# Side-chain substitutions in a nanobody against ribosomal protein bS6

The target is small ribosomal subunit protein bS6 from Thermodesulfobacteriota: MGLQEYQTVIIVDPDLSEEQIEEVFSKMETTIKQHDGILKEIEKWGLRDLAYKINHKQKGYYALLHYYGKSDIVEKLERNIKMNDKIIRFLTIKVSPKASPVSTMEAQAEAG

The starting binder is a nanobody: EVQLVESGGGLVQAGGSLRLSCVASGITSGLEYMAWYRQPPGNERDWVATIIFEATKYADSVKGRFTVSRDNAKNTLYLQMNSLEPEDTATYYCWDQTRNIWGQGTLVTVSS

The two are predicted to dock like this:
């Protein structure tokens, strides 16, 4: 049975050490694996300015988790994220295939 | 229903600047996870830039020259293109990754 692909961006407390940030990632990987998911990659964007303060912070450490899972994995992961006070913001998307605009793809196919 | 409409394309001399807009309609929440892609004539789509919340990331070929920004009050995503090169000639598309919706594209032609 096919797994769905998801991406979750997290903003982590900028005052954490690198080791503490890696512990956040390790906990998230554990949660993913416990729910029969597969962590594909953690894309680390690093420290970034925030447009407005979140929990009185002017910066945040951005990371993008790329993973596969069943339909319930997002609910399970986000529940875990909400209980982690070191994660100040998050957003999950379901990954869909990148597609060219339909008119461009159809014209190329017909032209050969 | 969400629709994305790009505008601002046109003919510009090498070294010039251009600002593209991507206006979203029919949304009930913000444009939190957006991207710009481009399709050069006769070629595949290439990733240009991504914005997630306030954080941005750029393809190496445009880094330092292009800037993504967003105006949530107007539900509009922008791509500021400076120091344009003939290789930037392409149809530019915005992509709402959360909703998996593409705009129709706007053509940018950079003459030498």
């Amino acid at each position: 049975m096919g797994l769905q692909e998801y991406q979750t961006v997290i903003i982590v407390d900028p005052d954490l050490s690198e080791e503490q940030i890696e512990e956040v990632f390790s906990k998230m990987e554990t949660t993913i694996k416990q729910h029969d998911g597969i962590l594909k990659e953690i894309e680390k964007w690093g420290l970034r300015d925030l447009a407005y303060k979140i929990n009185h912070k002017q910066k945040g450490y951005y990371a993008l988790l790329h993973y596969y899972g069943k339909s319930d994995i997002v609910e399970k992961l986000e529940r875990n994220i909400k209980m982690n006070d070191k994660i100040i913001r998050f957003l999950t998307i379901k990954v869909s295939p990148k597609a060219s605009p339909v008119s461009t793809m159809e014209a190329q196919a017909e032209a050969g | 229903e969400v629709q994305l409409v790009e505008s601002g394309g046109g003919l510009v001399q090498a070294g010039g600047s251009l600002r593209l807009s991507c206006v979203a309609s029919g949304i009930t929440s913000g444009l939190e996870y957006m991207a710009w892609y481009r399709q050069p004539p006769g070629n595949e789509r290439d990733w240009v830039a991504t914005i997630i919340f306030e954080a941005t990331k750029y393809a190496d070929s445009v880094k330092g020259r292009f800037t993504v920004s967003r105006d949530n009050a107007k539900n509009t995503l922008y791509l500021q293109m400076n120091s344009l090169e003939p290789e930037d000639t392409a149809t530019y598309y915005c992509w709402d990754q959360t909703r998996n919706i593409w705009g129709q594209g706007t053509l940018v032609t950079v003459s030498s």

The site is a face of the target's β-sheet, where Val9, Ile11, Trp45, Tyr62, Leu91 and Ile93 lie among polar residues such as Gln7, Glu43 and Arg89, together with a stretch near the C-terminus. Nanobody residues are numbered sequentially, without an antibody scheme.

All structures and outcomes here are computed predictions, not measurements. Each candidate is built from, and compared with, the best design so far, called the parent.

## Phenylalanine 53 to glutamate

Per the model, changing phenylalanine 53 to glutamate probably lowers affinity sharply. In the parent, this CDR2 ring lies against target Val9, Ile11, Tyr62, Arg89 and Leu91. The candidate has no reliable placement, plausibly because a carboxylate is costly to bury in a largely hydrophobic patch.

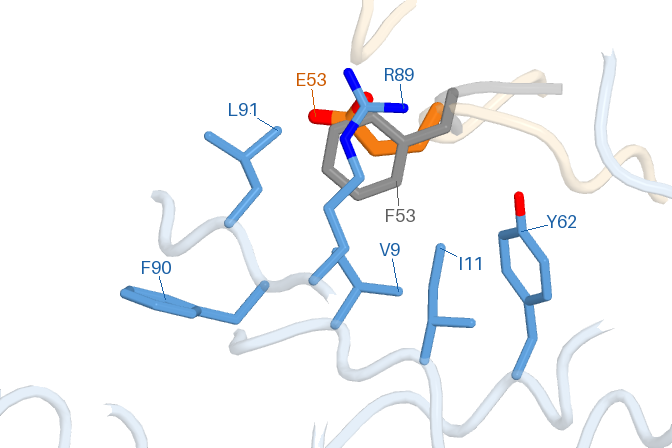
Phenylalanine 53 to glutamate, overlaid on the parent's pose near target Val9, Ile11 and Leu91, with the old side chain gray, the new orange and target residues blue. Here and below, any dashes link polar atoms that lie close in one sampled model; a bond that most other predictions lack is treated as absent in the text.

## Phenylalanine 53 to tryptophan

With tryptophan replacing phenylalanine 53, interaction is predicted to be favoured. The indole keeps the old contacts and reaches target Phe90, while binder Tyr33 gains target Val9 and binder Ile52 gains target Leu64. The larger ring seems to fill the patch better. This candidate becomes the parent.

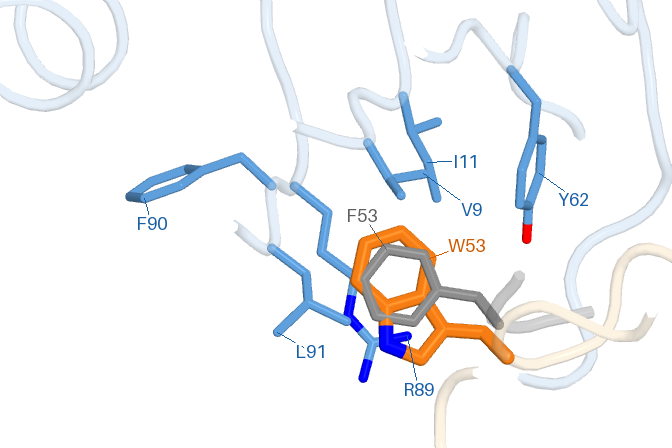
Phenylalanine 53 to tryptophan, with target Val9, Ile11, Tyr62, Arg89, Phe90 and Leu91.

## Glutamate 32 to leucine

The computed consequence of glutamate 32 to leucine is a loss in complex formation. In CDR1, Glu32 only grazes target Arg89 and Leu91. Leucine settles against Leu91 and binder Gln97 gains a hydrogen bond to target Gln7, but the recently gained Val9 and Leu64 contacts disappear. Removing an acid near Arg89 may also cost something.

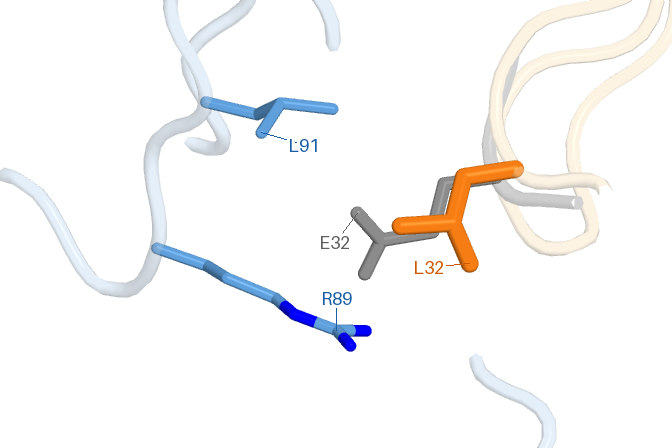
Glutamate 32 to leucine, with target Arg89 and Leu91.

## Glutamate 54 to histidine, threonine 98 to serine

Glutamate 54 to histidine with threonine 98 to serine is worth a look, because the pair is predicted to impair binding. In CDR2, histidine keeps contact with target Ala51 but loses glutamate's hydrogen bond to target Tyr62. In CDR3, threonine rests against target Ile93, which the smaller serine only brushes. Either loss could be responsible.

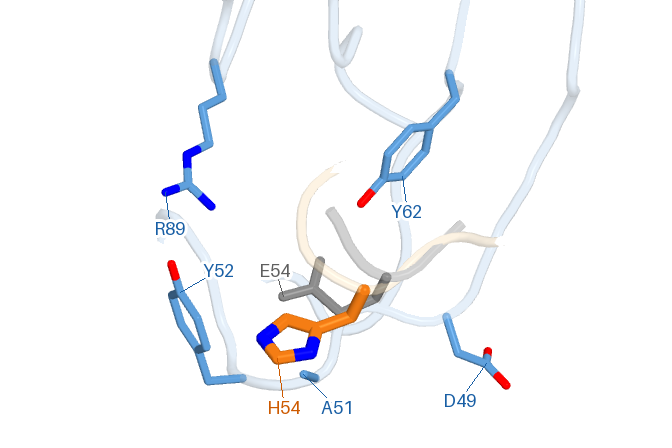
Glutamate 54 to histidine, with target Ala51, Tyr62 and Arg89.

## Lysine 57 to proline

The model suggests that lysine 57 to proline greatly lowers affinity. This CDR2 lysine forms a salt bridge with target Glu43 and lies along target Trp45. Proline has neither the charge nor the reach, and may distort the backbone. No dependable complex emerges.

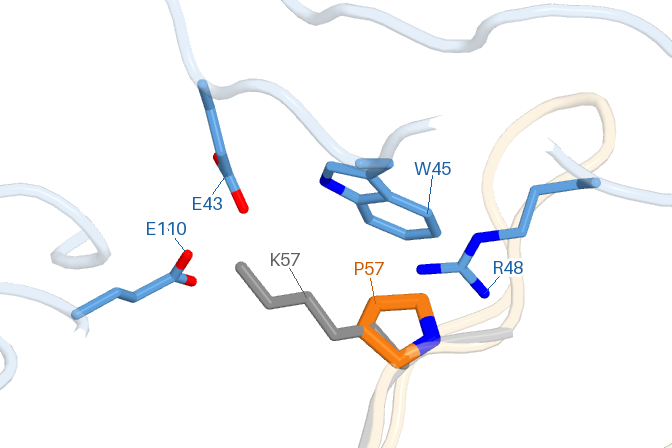
Lysine 57 to proline, overlaid on the parent's pose beside target Glu43 and Trp45.

## Lysine 57 to arginine

Under the lysine 57 to arginine variant, interaction is expected to be strongly disfavoured. Arginine still touches target Trp45, but the Glu43 salt bridge is gone. Binder Thr50, Tyr33 and Ile52 lose hydrophobic contacts, although Glu54 and Arg45 gain others. Positive charge alone appears insufficient, so lysine's shape probably matters too.

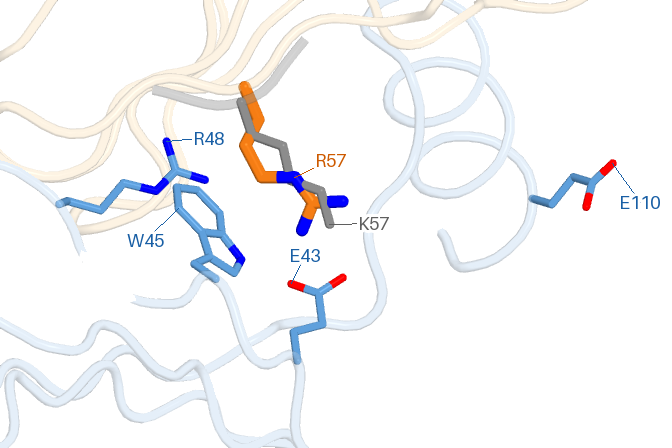
Lysine 57 to arginine, with target Glu43, Trp45 and Arg48.

## Tyrosine 33 to leucine

For tyrosine 33 to leucine, the predicted consequence is a large loss. The CDR1 tyrosine hydrogen-bonds to target Gln7 and covers target Val9 and Ile93. Leucine is shorter and lacks the hydroxyl, which may be why the model cannot dock this candidate with confidence.

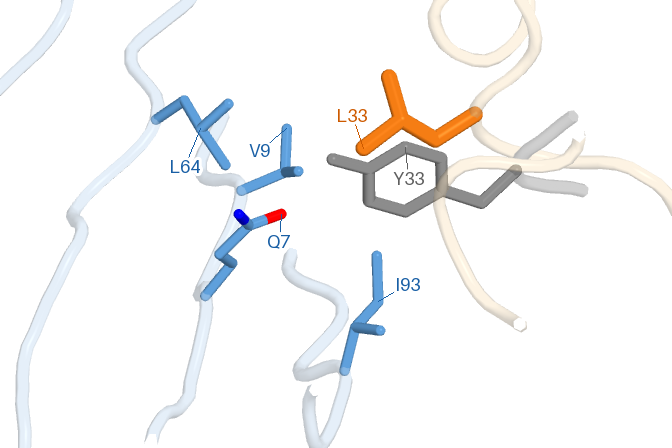
Tyrosine 33 to leucine, with target Gln7, Val9, Leu64 and Ile93.

## Tyrosine 33 to leucine, asparagine 100 to tyrosine

Tyrosine 33 to leucine with asparagine 100 to tyrosine merits attention for weakening predicted binding. The nanobody shifts, and Leu33 retains only target Ile93. In CDR3, Asn100 touches target Ser96, whereas Tyr100 also reaches target Val95 and Ala99. The loss is milder than with Leu33 alone, so Tyr100 seems to compensate partly in this background.

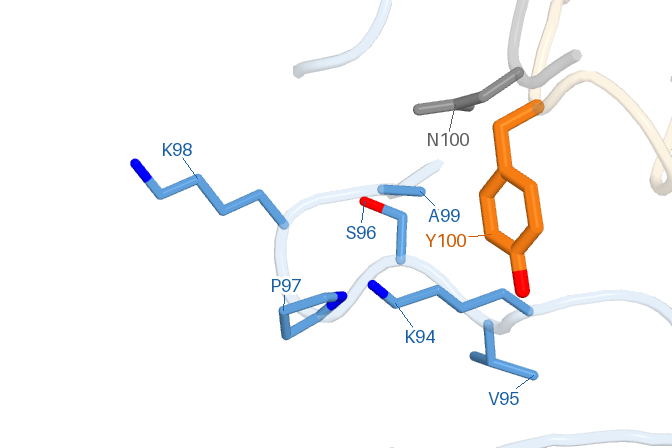
Asparagine 100 to tyrosine, with target Val95, Ser96 and Ala99.

## Threonine 50 to proline, alanine 55 to serine

According to the model, threonine 50 to proline with alanine 55 to serine probably lowers affinity severely. Both parent residues belong to CDR2 and touch target Trp45, and Ala55 also meets target Arg48 and Tyr62. The candidate finds no trustworthy position. Proline may disturb the backbone, or serine may be too polar here.

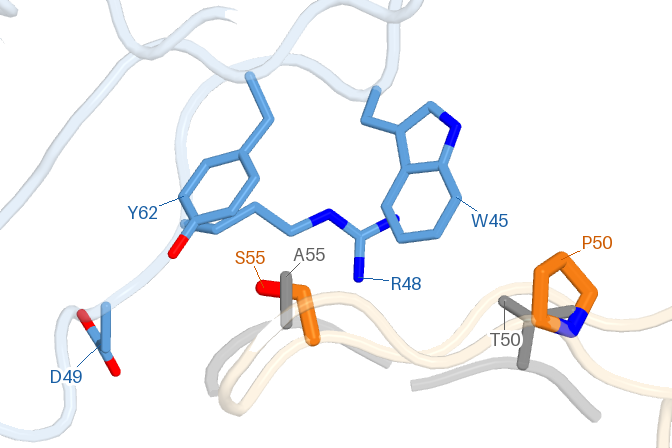
Threonine 50 to proline and alanine 55 to serine, with target Trp45, Arg48 and Tyr62.

## Tyrosine 33 to tryptophan, asparagine 100 to aspartate

Under tyrosine 33 to tryptophan with asparagine 100 to aspartate, interaction is predicted to be favoured. Trp33 gives up the hydrogen bond to target Gln7 but lies across Gln7, Val9, Leu64, Leu91 and Ile93. Asp100 turns a simple contact with target Ser96 into a hydrogen bond. Binder Glu32 gains target Leu91, while binder Ile52 loses target Leu64. Either substitution could supply the benefit, and both enter the parent.

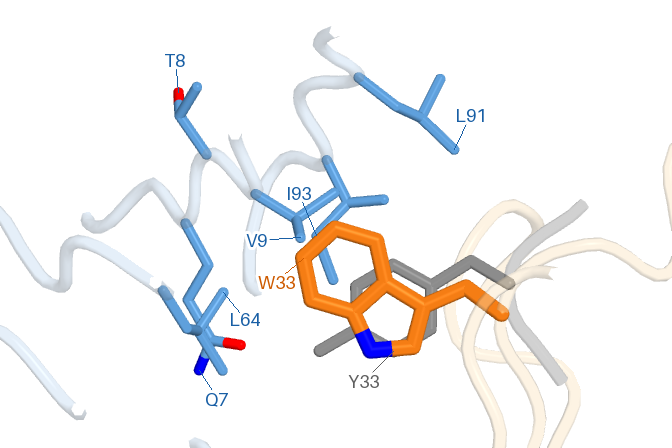
Tyrosine 33 to tryptophan, with target Gln7, Val9, Leu64, Leu91 and Ile93.

## Tryptophan 53 to phenylalanine, glutamine 97 to serine

Tryptophan 53 to phenylalanine with glutamine 97 to serine brings a large computed loss in complex formation, with no credible docking. In the parent, Trp53 covers the patch around target Ile11, while Gln97 in CDR3 only skims target Gln7 and Ile93. The smaller ring is a suspect, but the starting design docks with Phe53, so it may not be the whole cause.

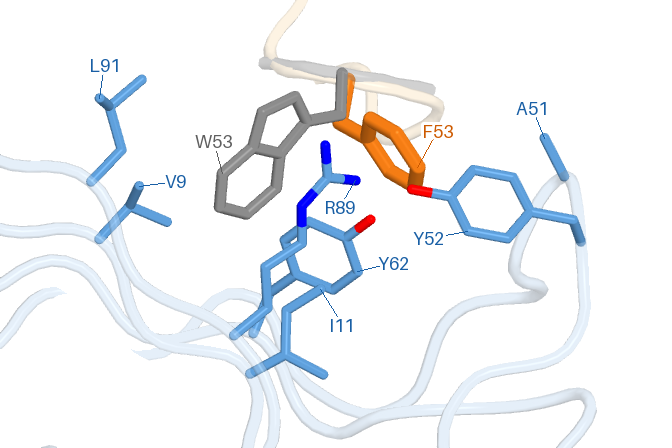
Tryptophan 53 to phenylalanine, overlaid on the parent's pose near target Val9, Ile11, Tyr62 and Leu91.

## Glycine 30 to aspartate, threonine 98 to valine

Glycine 30 to aspartate with threonine 98 to valine is worth a look, because the pair is predicted to improve binding. Position 30, in CDR1, makes no lasting target contact either way. Val98 rests against target Ile93, which Thr98 only grazes in this parent. Exchanging a hydroxyl for a methyl suits that nonpolar neighbour, though Asp30 could contribute indirectly. Both are carried forward.

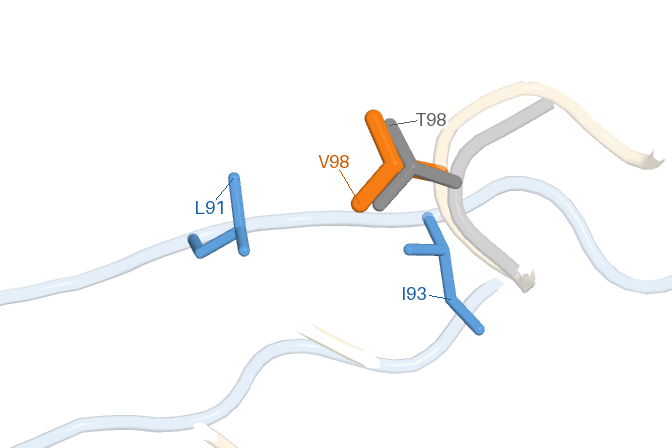
Threonine 98 to valine, with target Leu91 and Ile93.

## Tryptophans 33 and 53 to phenylalanine

Per the model, changing tryptophans 33 and 53 to phenylalanine probably lowers affinity greatly. Phe33 no longer reaches target Gln7 or Val9, and binder Glu32 loses target Leu91. Phe53 touches the same residues as before, though with less surface. Binder Ile52 regains target Leu64 and binder Glu54 forms a salt bridge with target Arg89, apparently too little to offset the smaller rings.

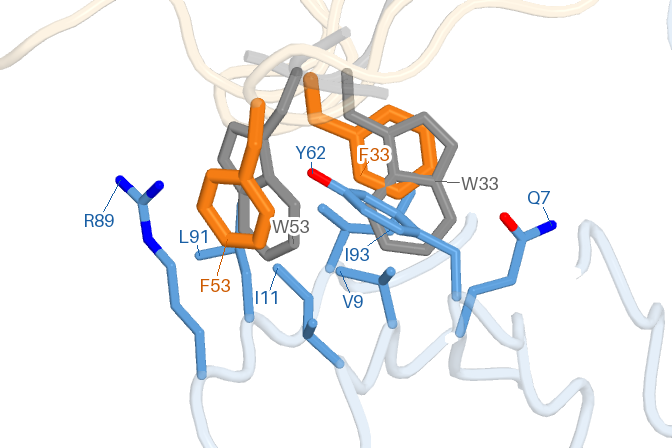
Tryptophans 33 and 53 to phenylalanine, with target Gln7, Val9, Ile11, Leu91 and Ile93.

## Threonine 56 to isoleucine, glutamine 97 to alanine

With threonine 56 to isoleucine and glutamine 97 to alanine, interaction is expected to be favoured. Local contacts persist: position 56, in CDR2, keeps its backbone hydrogen bond to target Arg48, and position 97 still touches target Ile93. However, the nanobody shifts, bringing binder Tyr37 against target Ala99 and binder Trp95 against target Ser96. This reseating may explain the gain, even though binder Arg45 now approaches the like-charged target Lys98. The pair joins the parent.

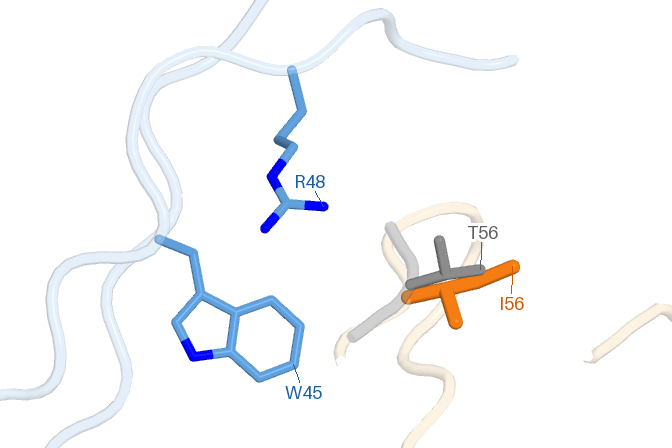
Threonine 56 to isoleucine, with target Trp45 and Arg48.

## Lysine 57 to tyrosine, aspartate 100 to tyrosine

The modelled consequence of lysine 57 to tyrosine with aspartate 100 to tyrosine is a large loss. Tyr57 touches target Trp45 but cannot form the Glu43 salt bridge. Tyr100, like Asp100 in this parent, makes only glancing contact around target Ser96. The nanobody moves, and its Tyr37 and Thr50 lose their contacts. The missing bridge is a likely cause, given the earlier results at position 57.

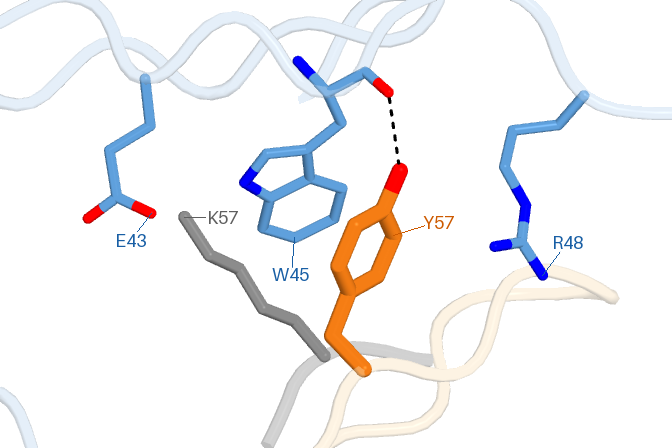
Lysine 57 to tyrosine, with target Glu43, Trp45 and Arg48.

## Isoleucine 52 to methionine

Isoleucine 52 to methionine deserves a look, because it is predicted to impair binding severely. In CDR2, methionine keeps isoleucine's contacts with target Val9 and Trp45 and adds Leu64. Yet binder Lys57 loses its salt bridge and binder Tyr37 leaves target Ala99. The longer chain may unseat interactions worth more than the one it adds.

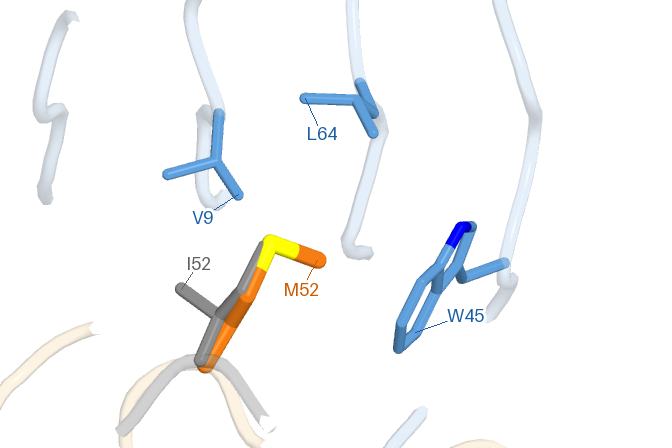
Isoleucine 52 to methionine, with target Val9, Trp45 and Leu64.

## Tryptophan 53 to valine, aspartate 100 to tyrosine

The model indicates that tryptophan 53 to valine with aspartate 100 to tyrosine probably lowers affinity sharply. No convincing complex forms. Asp100 has little contact to lose, whereas valine is far too small to span the target surface from Val9 to Phe90 as Trp53 does. Position 53 is the likelier cause, though it is not isolated here.

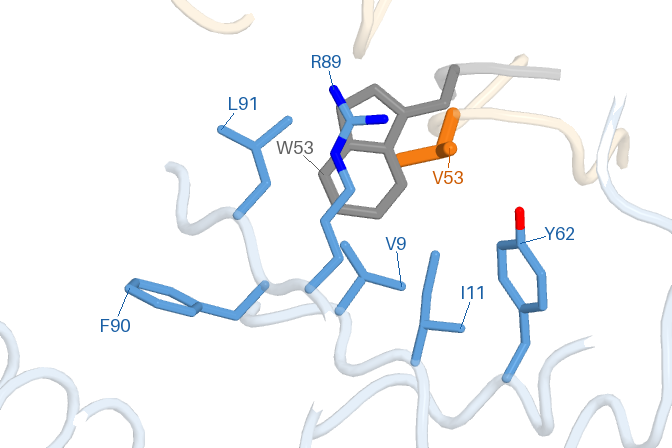
Tryptophan 53 to valine, with target Val9, Ile11, Tyr62, Arg89, Phe90 and Leu91.

## Isoleucine 56 to valine

Under the isoleucine 56 to valine variant, interaction is predicted to be essentially unaffected. Both residues hydrogen-bond to target Arg48 through the backbone, which trimming a side-chain carbon leaves intact. The parent is retained.

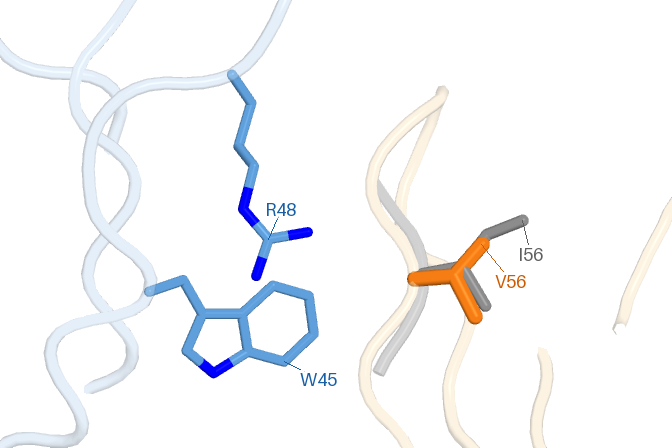
Isoleucine 56 to valine, with target Trp45 and Arg48.

## The resulting design and what the target wants

The best design carries Asp30, Trp33, Trp53, Ile56, Ala97, Val98 and Asp100. Its interface is modelled with confidence, and it is predicted to bind far better than the starting nanobody.

Its sequence is: EVQLVESGGGLVQAGGSLRLSCVASGITSDLEWMAWYRQPPGNERDWVATIIWEAIKYADSVKGRFTVSRDNAKNTLYLQMNSLEPEDTATYYCWDAVRDIWGQGTLVTVSS

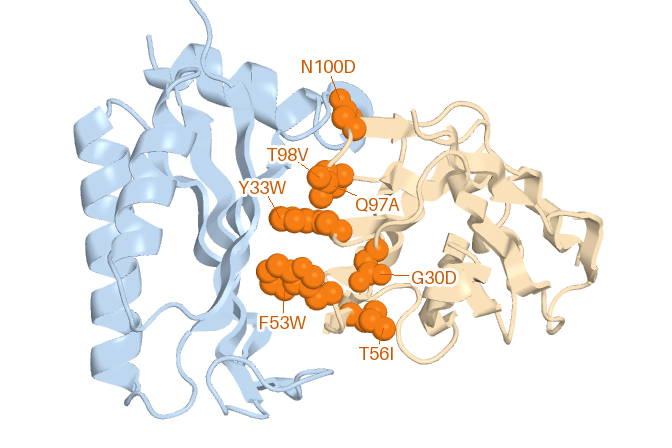
The final complex, with the target pale blue, the binder pale orange and side chains that differ from the start as orange spheres.

The predictions favour large aromatics at binder positions 33 and 53, covering the target's hydrophobic sheet around Val9, Ile11, Leu91 and Ile93. Tryptophan appears at both, although its benefit is isolated only at 53. They also favour lysine at 57, paired with target Glu43, and isoleucine at 52, with Thr50 and Ala55 kept against target Trp45.

At the edges, the favoured design retains Glu32, which ends up in a salt bridge with target Arg89, and Glu54. Small nonpolar residues at 97 and 98 appear to suit target Ile93. Position 56 binds through its backbone and accepts isoleucine or valine.

The predictions argue against small side chains at 33 or 53, an acid at 53, proline at the CDR2 positions tried, and even conservative substitutions that break the bridge between binder Lys57 and target Glu43.